Biochemist: The target is the probable mitochondrial tetraacyldisaccharide 4'-kinase (LPXK) of Arabidopsis thaliana: IASSLYGVALQIRRSLYRYSLLQKHRLPVPVISVGNLSWGGNGKTPMVEYISQFLVDSGLTPLILTRGYAGGDEVKMLERHLRGGPVKIGVGANRAATAALFLDKYGCVDSSSLRSFFDLHERAQVWTISEKIGCIILDDGMQHWSLSRDLEIVMLNGLNPWGNGHLMPHGPLREPLLALERADVAVVHHVDLITKQSLRDIENMIQGFKKSIPIFYSKMVPKYLFDVKNARSHVALEALRCASVLCVSAIGSADAFVKSIEMTGAHYVDRLDFSDHHLFEAEDVETMSRRAKGLEHKSNCKPIIVVTEKDYDRDPEILKCLDSYTVLVLCSELQITPILETDVDSFNYTLMKALAAKFYVSS

The starting binder is a nanobody: QVQLVESGGGVVQPGRSLRLSCAASGFTFSSYAMGWYRQAPGKQRELVASISSGGSTINYADSVKGRFTISRDNSKNTMYLQMNSLKPEDTAVYYCARVEVWETSGSYEVFDYWGQGTQVTVSS

Predicted starting complex, target first:
């Protein structure tokens, strides 16, 4: 019943925008939205990071706009990954107000400069990165209708793209699947963890709502680890080979995390799963120590404790209390996974084409 | 209507502790970062501490690091400032403020609503 009322509210909002009873704000720079139809595990924040880095490498300064979810974990992780670069990350509940304040503070690249940039991008021209904002990325932007966007990217969790098929609170869907009609691009995440049949089923469902929509694929790729006591250290994944590992996590996708560690070639893998979003406390550190001691006896070697980036960023200091053990954080990056060798280039091209289109007015 | 109401101020001796509270209403508290400001007589208002909407990002002024602790309870729509090892220099009116916009680098924060303030006096 609550899901049915939520569905009616969504229909009313859609009608208000369709009949111009609510107005969308237009921004003077290109706007990319990265969003989802359901909660959980769909790769949204890693995609925001991927796009941000691609734009920086292309010579534009992006502004990421986010609401700052309860907990704020993903904002902290995004900041840690992008620290030292030119990316601006603005947090505020009102995306339009946040955009306006940042554009006023940092300036925006004017239309003629952006047009020249897009005309030249395929010439591999070296360009000094401007401090002025050249593009805006809406983190979790699909349900934020008050801002006009030039590209709508929808992330789908390949492991569970539709949930139980019901809207919140009865299921995990934030909008009916018909909302896929608004997407310009769909990305199926975790494709390395699903069968080819499941992928075909997901593709068929997406194309049932929008036949011509480009579909791309992504996965998370472990890259390195760092020690909680020295976050600037980079430890190669090979350090886990033939080791005893205790996986500790408080995330919704603990099975995927443990599988990633098993694939490193660890000899013994044990796990300690907490509920999603759990904040570690002193009692939990004691539990981790006891579990690690048990694994030490079984394996006859001192185990390495491995946590996720999300768990580290929630409270980096509590994990340092594990003085007796090495505690490493597994760092992963989103990768566009080619079905054909050109899929990565095609995704990047799609991004650039969509941004460039903002500057071509039809008559 | 957004309302921010501070409480817990008072007169204390140096070295003692106080805990300030800020009760918030009229908005979705869990969606907003919050901060504490203070204003000593004859001085400009200064940031004391700020906390992200979920509590995971916290900033302190250098003058209070290690002595003050900011926290929030989103189920009670309340923000707190635990002030330990108080010094006469901490004497000020303390204001609760709602952050409209902030930059994760810490170099930019904009506040849109303020409480009426609570007096803290540290004297022997």
């Amino acid at each position: 019943i609550a899901s049915s009322l939520y569905g009616v509210a969504l229909q009313i909002r859609r009608s208000l925008y369709r009949y111009s009873l609510l107005q969308k704000h237009r921004l003077p720079v290109p706007v990319i939205s990265v969003g989802n139809l359901s909660w959980g595990g769909n790769g949204k924040t890693p995609m925001v990071e991927y796009i941000s880095q691609f734009l920086v490498d292309s010579g534009l300064t992006p502004l990421i706009l986010t609401r700052g979810y309860a907990g704020g974990d993903e904002v902290k992780m995004l900041e840690r990954h992008l620290r030292g670069g030119p990316v601006k990350i603005g947090v505020g509940a009102n995306r339009a107000a946040t955009a306006a304040l940042f554009l006023d503070k940092y300036g925006c690249v004017d239309s003629s400069s952006l047009r020249s940039f897009f005309d030249l991008h395929e010439r591999a021209q070296v360009w000094t990165i401007s401090e002025k904002i050249g593009c805006i990325i809406l983190d979790d932007g699909m349900q934020h209708w008050s801002l006009s966007r030039d590209l709508e990217i929808v992330m789908l969790n390949g492991l569970n793209p539709w949930g139980n098929g019901h809207l919140m609170p009865h299921g995990p869907l934030r909008e009916p699947l018909l909302a896929l009609e608004r997407a310009d691009v769909a990305v199926v995440h975790h494709v390395d963890l699903i069968t080819k049949q499941s992928l075909r089923d997901i593709e068929n469902m997406i194309q049932g709502f929008k036949k011509s929509i480009p579909i791309f694929y992504s996965k998370m790729v472990p890259k390195y680890l760092f020690d909680v006591k020295n976050a600037r250290s980079h430890v190669a994944l090979e350090a886990l080979r033939c080791a005893s590992v205790l996986c500790v996590s408080a995330i919704g996708s603990a099975d995927a995390f443990v599988k990633s560690i098993e694939m490193t070639g660890a000899h013994y893998v044990d796990r300690l799963d907490f509920s999603d979003h759990h904040l570690f406390e002193a009692e939990d550190v004691e539990t981790m120590s006891r579990r690690a001691k048990g694994l030490e006896h079984k394996s006859n070697c001192k185990p390495i404790i491995v946590v996720t980036e999300k768990d580290y960023d929630r409270d980096p200091e509590i994990l340092k209390c594990l003085d007796s053990y090495t505690v490493l954080v597994l760092c992963s990056e989103l990768q566009i996974t080619p079905i054909l060798e050109t899929d990565v280039d095609s995704f990047n091209y799609t991004l650039m084409k969509a941004l460039a289109a903002k500057f071509y007015v039809s008559s | 209507q957004v309302q921010l109401v501070e409480s817990g101020g008072g007169v204390v001796q140096p070295g003692r502790s106080l805990r300030l509270s800020c009760a918030a209403s009229g908005f979705t508290f869990s969606s907003y970062a919050m901060g504490w400001y203070r204003q000593a007589p004859g001085k400009q208002r200064e940031l004391v501490a700020s906390i992200s909407s979920g509590g995971s990002t916290i900033n302190y002024a250098d003058s209070v690091k290690g002595r003050f602790t900011i926290s929030r309870d989103n189920s009670k729509n309340t923000m707190y400032l635990q002030m330990n090892s108080l010094k006469p220099e901490d004497t000020a009116v303390y204001y609760c403020a709602r952050v409209e916009v902030w930059e994760t680098s810490g170099s930019y924060e904009v506040f849109d609503y303020w409480g009426q303030g609570t007096q803290v006096t540290v004297s022997s």

Where do they meet?

Structural biologist: Numbering each chain sequentially, the binder's CDR1 and CDR2 face target R67 to K76. CDR3 hydrogen-bonds to the target strand at I89 and V91 and covers helix residues T98, L101, F102, K105 and Y106. All structures and outcomes here are computed, not measured.

Biochemist: Rate S31Y+W102Y+S107Y: helps, hurts, or neutral?

Structural biologist: Binder S31 hydrogen-bonds to target R67, W102 pairs backbones with target V91, and S107 grazes target K105 and Y106. The mutant is predicted to hurt. Y102 keeps the pairing, but the other tyrosines find no steady partner, so losing the R67 bond may matter.

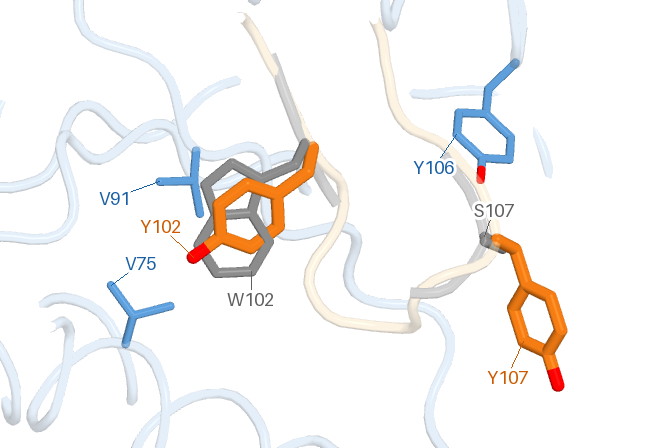
W102Y and S107Y near target V75, V91 and Y106, with old side chains gray, new ones orange and target residues blue. Here and below, any dashes link polar atoms that lie close in one sampled model; some don't hold up in repeat predictions, and the text doesn't count them.

Biochemist: How does S31E+G54M change binding?

Structural biologist: S31 bonds to target R67, and G54 in CDR2 skims target G71. Predicted binding stays about level, so the parent remains. E31 forms a salt bridge with R67, M54 meets target Y69 and A70, and binder S53 bonds to Y69's backbone, yet these additions bring no evident benefit.

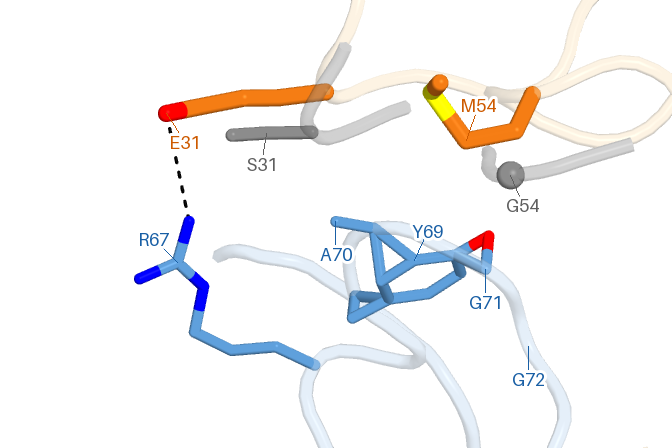
G54M and S31E beside target R67, Y69, A70 and G71.

Biochemist: Could A33L+E100Q+W102Y+S107K boost binding?

Structural biologist: A33 in CDR1 has no steady partner. In CDR3, E100 brushes the target around V91 and L101, W102 pairs with V91, and S107 grazes the helix. Yes, a boost is predicted, and this becomes the parent. Contacts hardly change; the more positive CDR3 might help, but no swap is isolated.

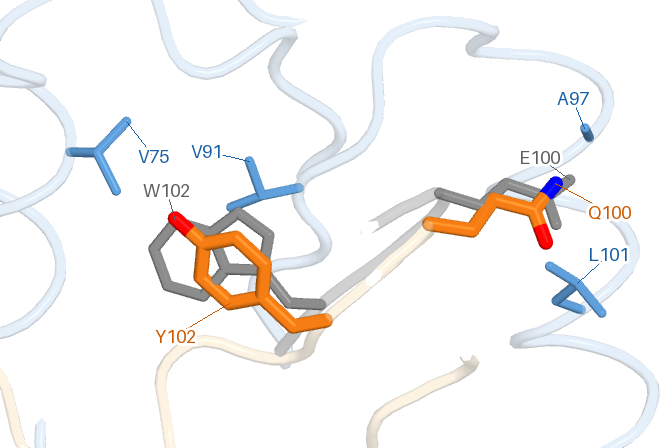
W102Y and E100Q with target V75, V91, A97 and L101.

Biochemist: Does binding get worse or better with E103I+T104W?

Structural biologist: In CDR3, E103 lies against target F102 and hydrogen-bonds to Y106, while T104 touches target E79 and pairs backbones with I89. Far worse, by prediction. The binder can no longer be placed reliably, perhaps because a polar anchor is gone or tryptophan crowds the strand.

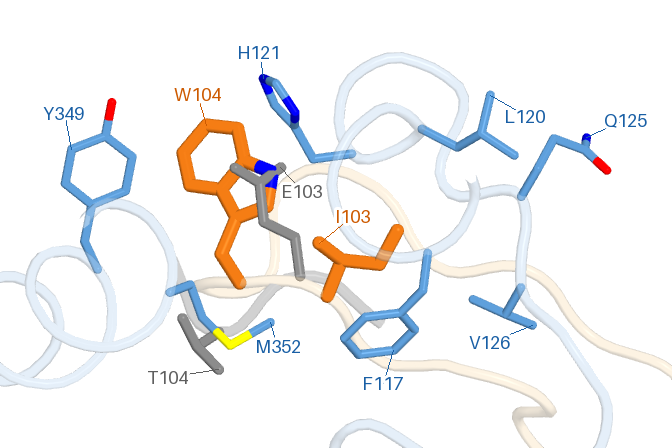
E103I and T104W, old binder overlaid on the new pose, with target F117, H121 and Y349.

Biochemist: Would Q100F+E103R+T104R bind less well than the parent?

Structural biologist: Q100 lightly touches target V91, G92 and L101, while E103 and T104 hold the helix and strand. Yes, it is expected to bind far less well. Again no trustworthy pose emerges, suggesting that E103, T104 or both are hard to replace.

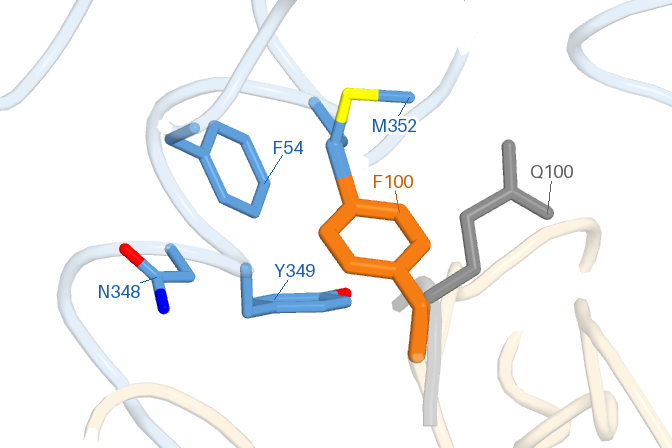
Q100F, old binder overlaid on the new pose, with target F54, N348, Y349 and M352.

Biochemist: How would you rate S31D+L33Y+S56D?

Structural biologist: In this parent, S31 and L33 lack steady contacts, and S56 in CDR2 just reaches target K76. The swaps are predicted to help and are carried forward. D31 forms a salt bridge with target R67, D56 forms another with K76 and touches G71, and Y33 rests on target V91. Matching the two positive charges plausibly contributes.

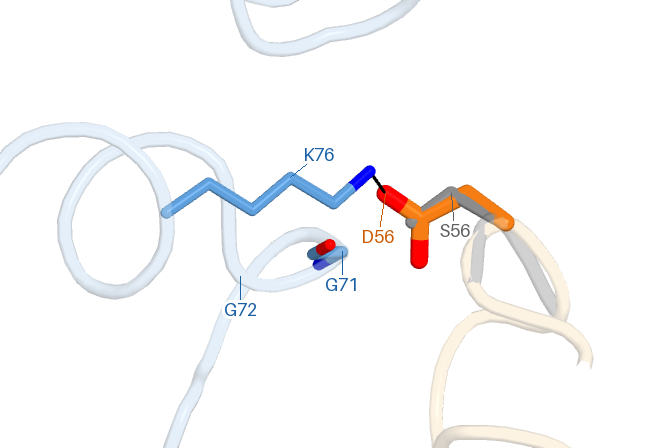
S56D, old binder overlaid on the new pose, with target G71, G72 and K76.

Biochemist: Briefly, what does Y33A+V99F do?

Structural biologist: Y33 leans on target V91; V99 in CDR3 has no lasting contact. The pair erodes predicted binding. Neither new residue engages the target, so the cost could be the lost ring or the added bulk at 99.

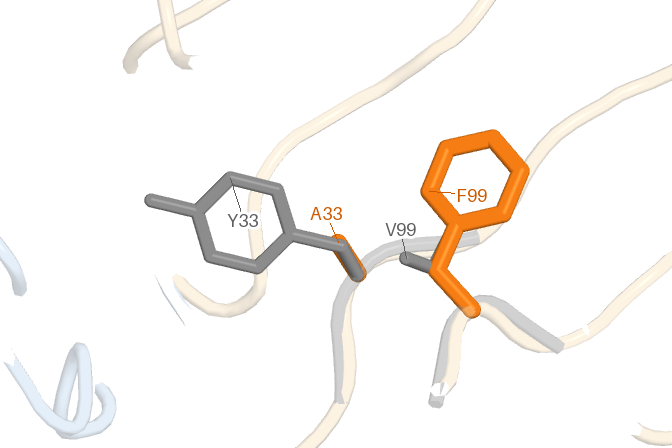
Y33A and V99F, old binder overlaid on the new pose, with no target residue close enough to draw.

Biochemist: Could T57Y strengthen binding?

Structural biologist: T57 in CDR2 sits against target K76. No, it reduces modelled binding. Tyrosine touches the same lysine, so the contacts don't explain the drop.

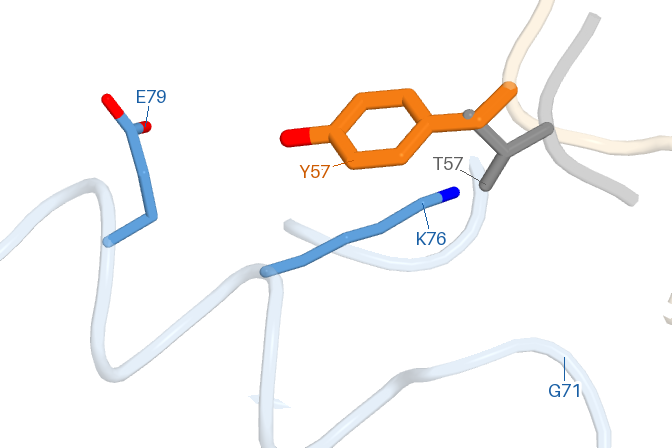
T57Y beside target G71, K76 and E79.

Biochemist: Is Y33A+S52Y+T57Y worse or better?

Structural biologist: Y33 and T57 touch target V91 and K76 respectively; S52 in CDR2 has no steady partner. Neither, the prediction says, and the parent stays. A33 gives up V91, Y52 gains nothing, and Y57 keeps K76. Since T57Y alone is unfavorable, the other swaps may offset it.

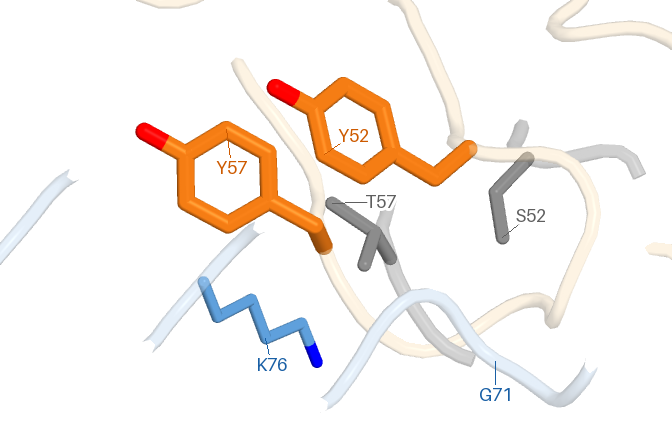
T57Y and S52Y with target G71 and K76.

Biochemist: Would Y33A+S50L+E109R bind less well than the parent?

Structural biologist: Y33 contacts target V91, whereas S50 in CDR2 and E109 in CDR3 hold nothing steadily. No, it is predicted to bind better, and becomes the parent. None of the new residues makes a stable target contact, so any effect may be indirect, through loop shape or charge.

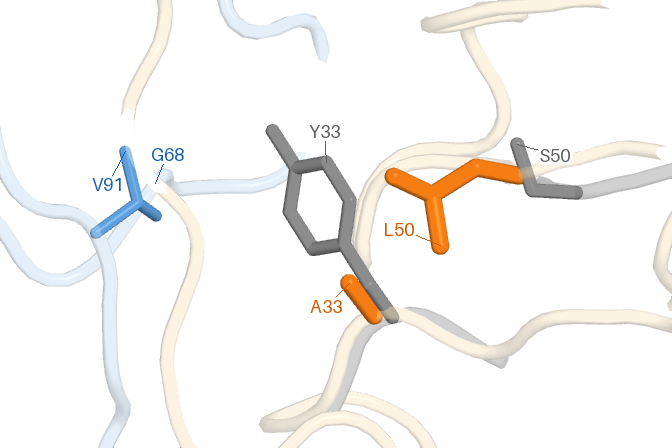
Y33A and S50L with target G68 and V91.

Biochemist: Is T57W+Q100K+Y102W helpful, harmful or neutral?

Structural biologist: T57 now lacks a steady partner, Q100 rests on target L101, and Y102 pairs with target V91. Roughly neutral, as computed, so it isn't kept. K100 and W102 preserve those contacts, and W57 covers target V75, K76 and E79. Binder D56 trades its K76 salt bridge for a backbone hydrogen bond, so gains and losses may cancel.

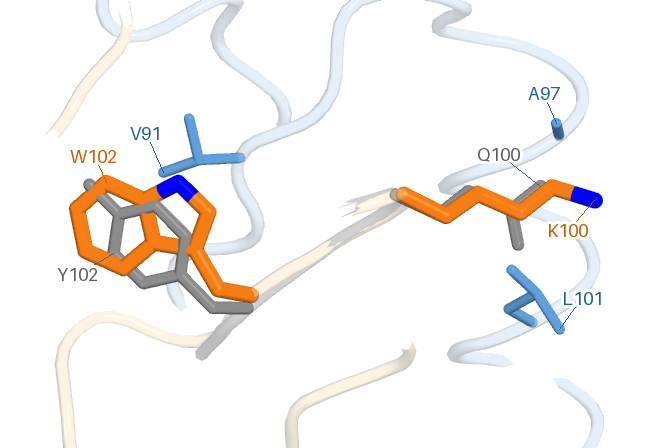
Q100K and Y102W near target V91, A97 and L101.

Biochemist: How does D31E+I58T+Y102W affect binding?

Structural biologist: D31 bridges to target R67, I58 in CDR2 has no regular contact, and Y102 holds target V91. Predicted binding weakens. E31 and W102 keep those partners, but target K76 loses its salt bridge to D56 and hydrogen-bonds to binder T57, possibly a poor exchange.

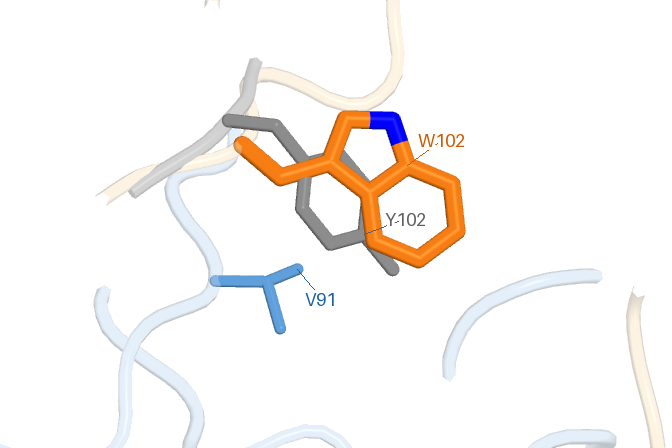
Y102W beside target V91.

Biochemist: Could G54H+D56L improve binding?

Structural biologist: G54 skims target A70 and G71; D56 touches G71 and bridges to K76. No, binding is expected to fall. Both new side chains meet G71, and binder Y108 gains target Y106, but leucine cannot form the salt bridge, a likely cost.

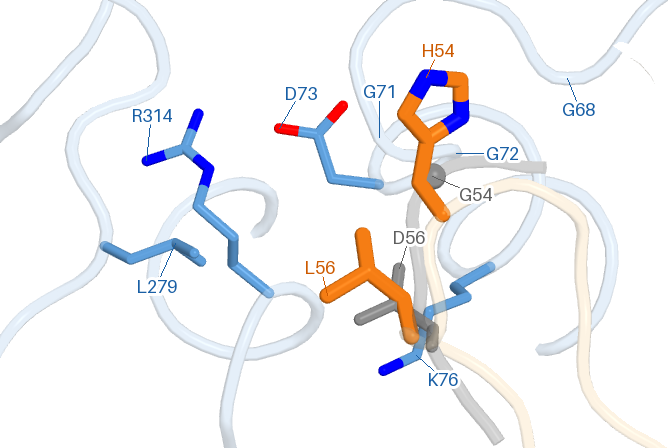
D56L and G54H with target G71, D73 and K76.

Biochemist: Worse or better with S30R+T57Y+Y102W?

Structural biologist: S30 in CDR1 and T57 have no firm contacts, while Y102 pairs with target V91. Slightly worse, by prediction. R30 finds no partner, Y57 grazes target K76, and W102 keeps V91. Binder D56's salt bridge gives way to a backbone hydrogen bond, which may contribute.

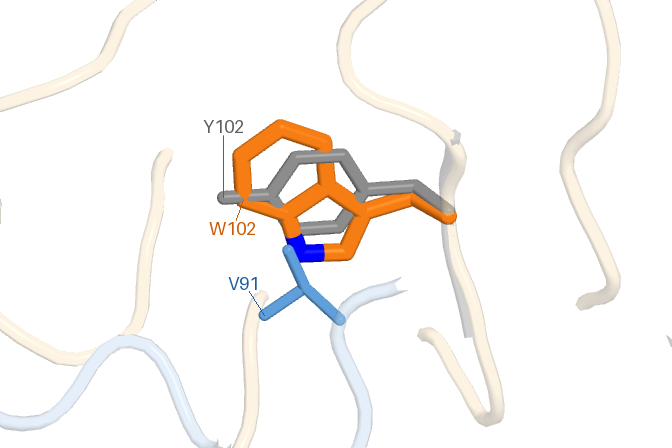
Y102W and target V91.

Biochemist: Would Y102W alone bind less well than the parent?

Structural biologist: Y102 lies against target V91 and pairs with its backbone. Yes, less well in the model. Tryptophan retains both interactions, so contacts don't explain it, though this swap may also weigh on the earlier mutants carrying it.

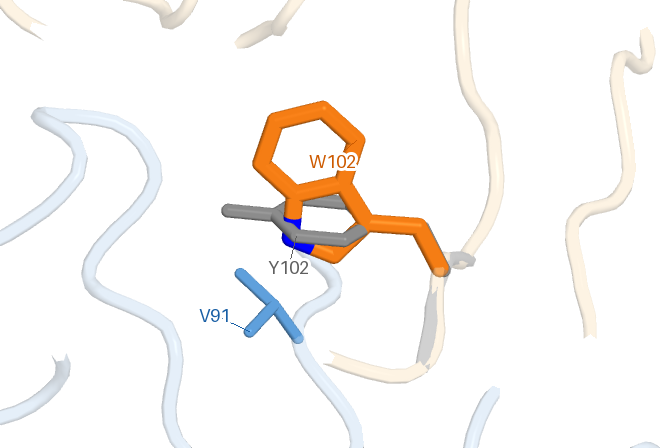
Y102W next to target V91.

Biochemist: Which design comes out best overall?

Structural biologist: The one carrying S31D+S50L+S56D+E100Q+W102Y+S107K+E109R: QVQLVESGGGVVQPGRSLRLSCAASGFTFSDYAMGWYRQAPGKQRELVALISSGGDTINYADSVKGRFTISRDNSKNTMYLQMNSLKPEDTAVYYCARVQVYETSGKYRVFDYWGQGTQVTVSS

It is predicted to bind far better than the start, with moderate confidence in its interface.

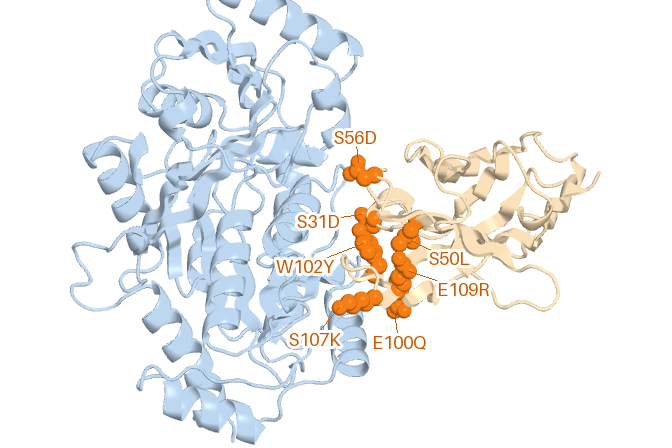
The final complex, target pale blue and binder pale orange, with side chains that differ from the start as orange spheres.

Biochemist: What does this target want from a binder?

Structural biologist: The predictions favor aspartates at binder 31 and 56, facing target R67 and K76, although those swaps arrive together. In CDR3, they favor tyrosine over tryptophan at 102, with Y102 and T104 pairing along the target strand. Binder V101, Y108 and V110 supply hydrophobic cover around target L101, and E103 hydrogen-bonds to target Y106.

They disfavor replacing E103 and T104 together with bulky or positive residues, T57Y alone, and most mutants that lose the D56 salt bridge. Extra contacts from large side chains at binder 54 or 57 bring no predicted gain in the combinations tried.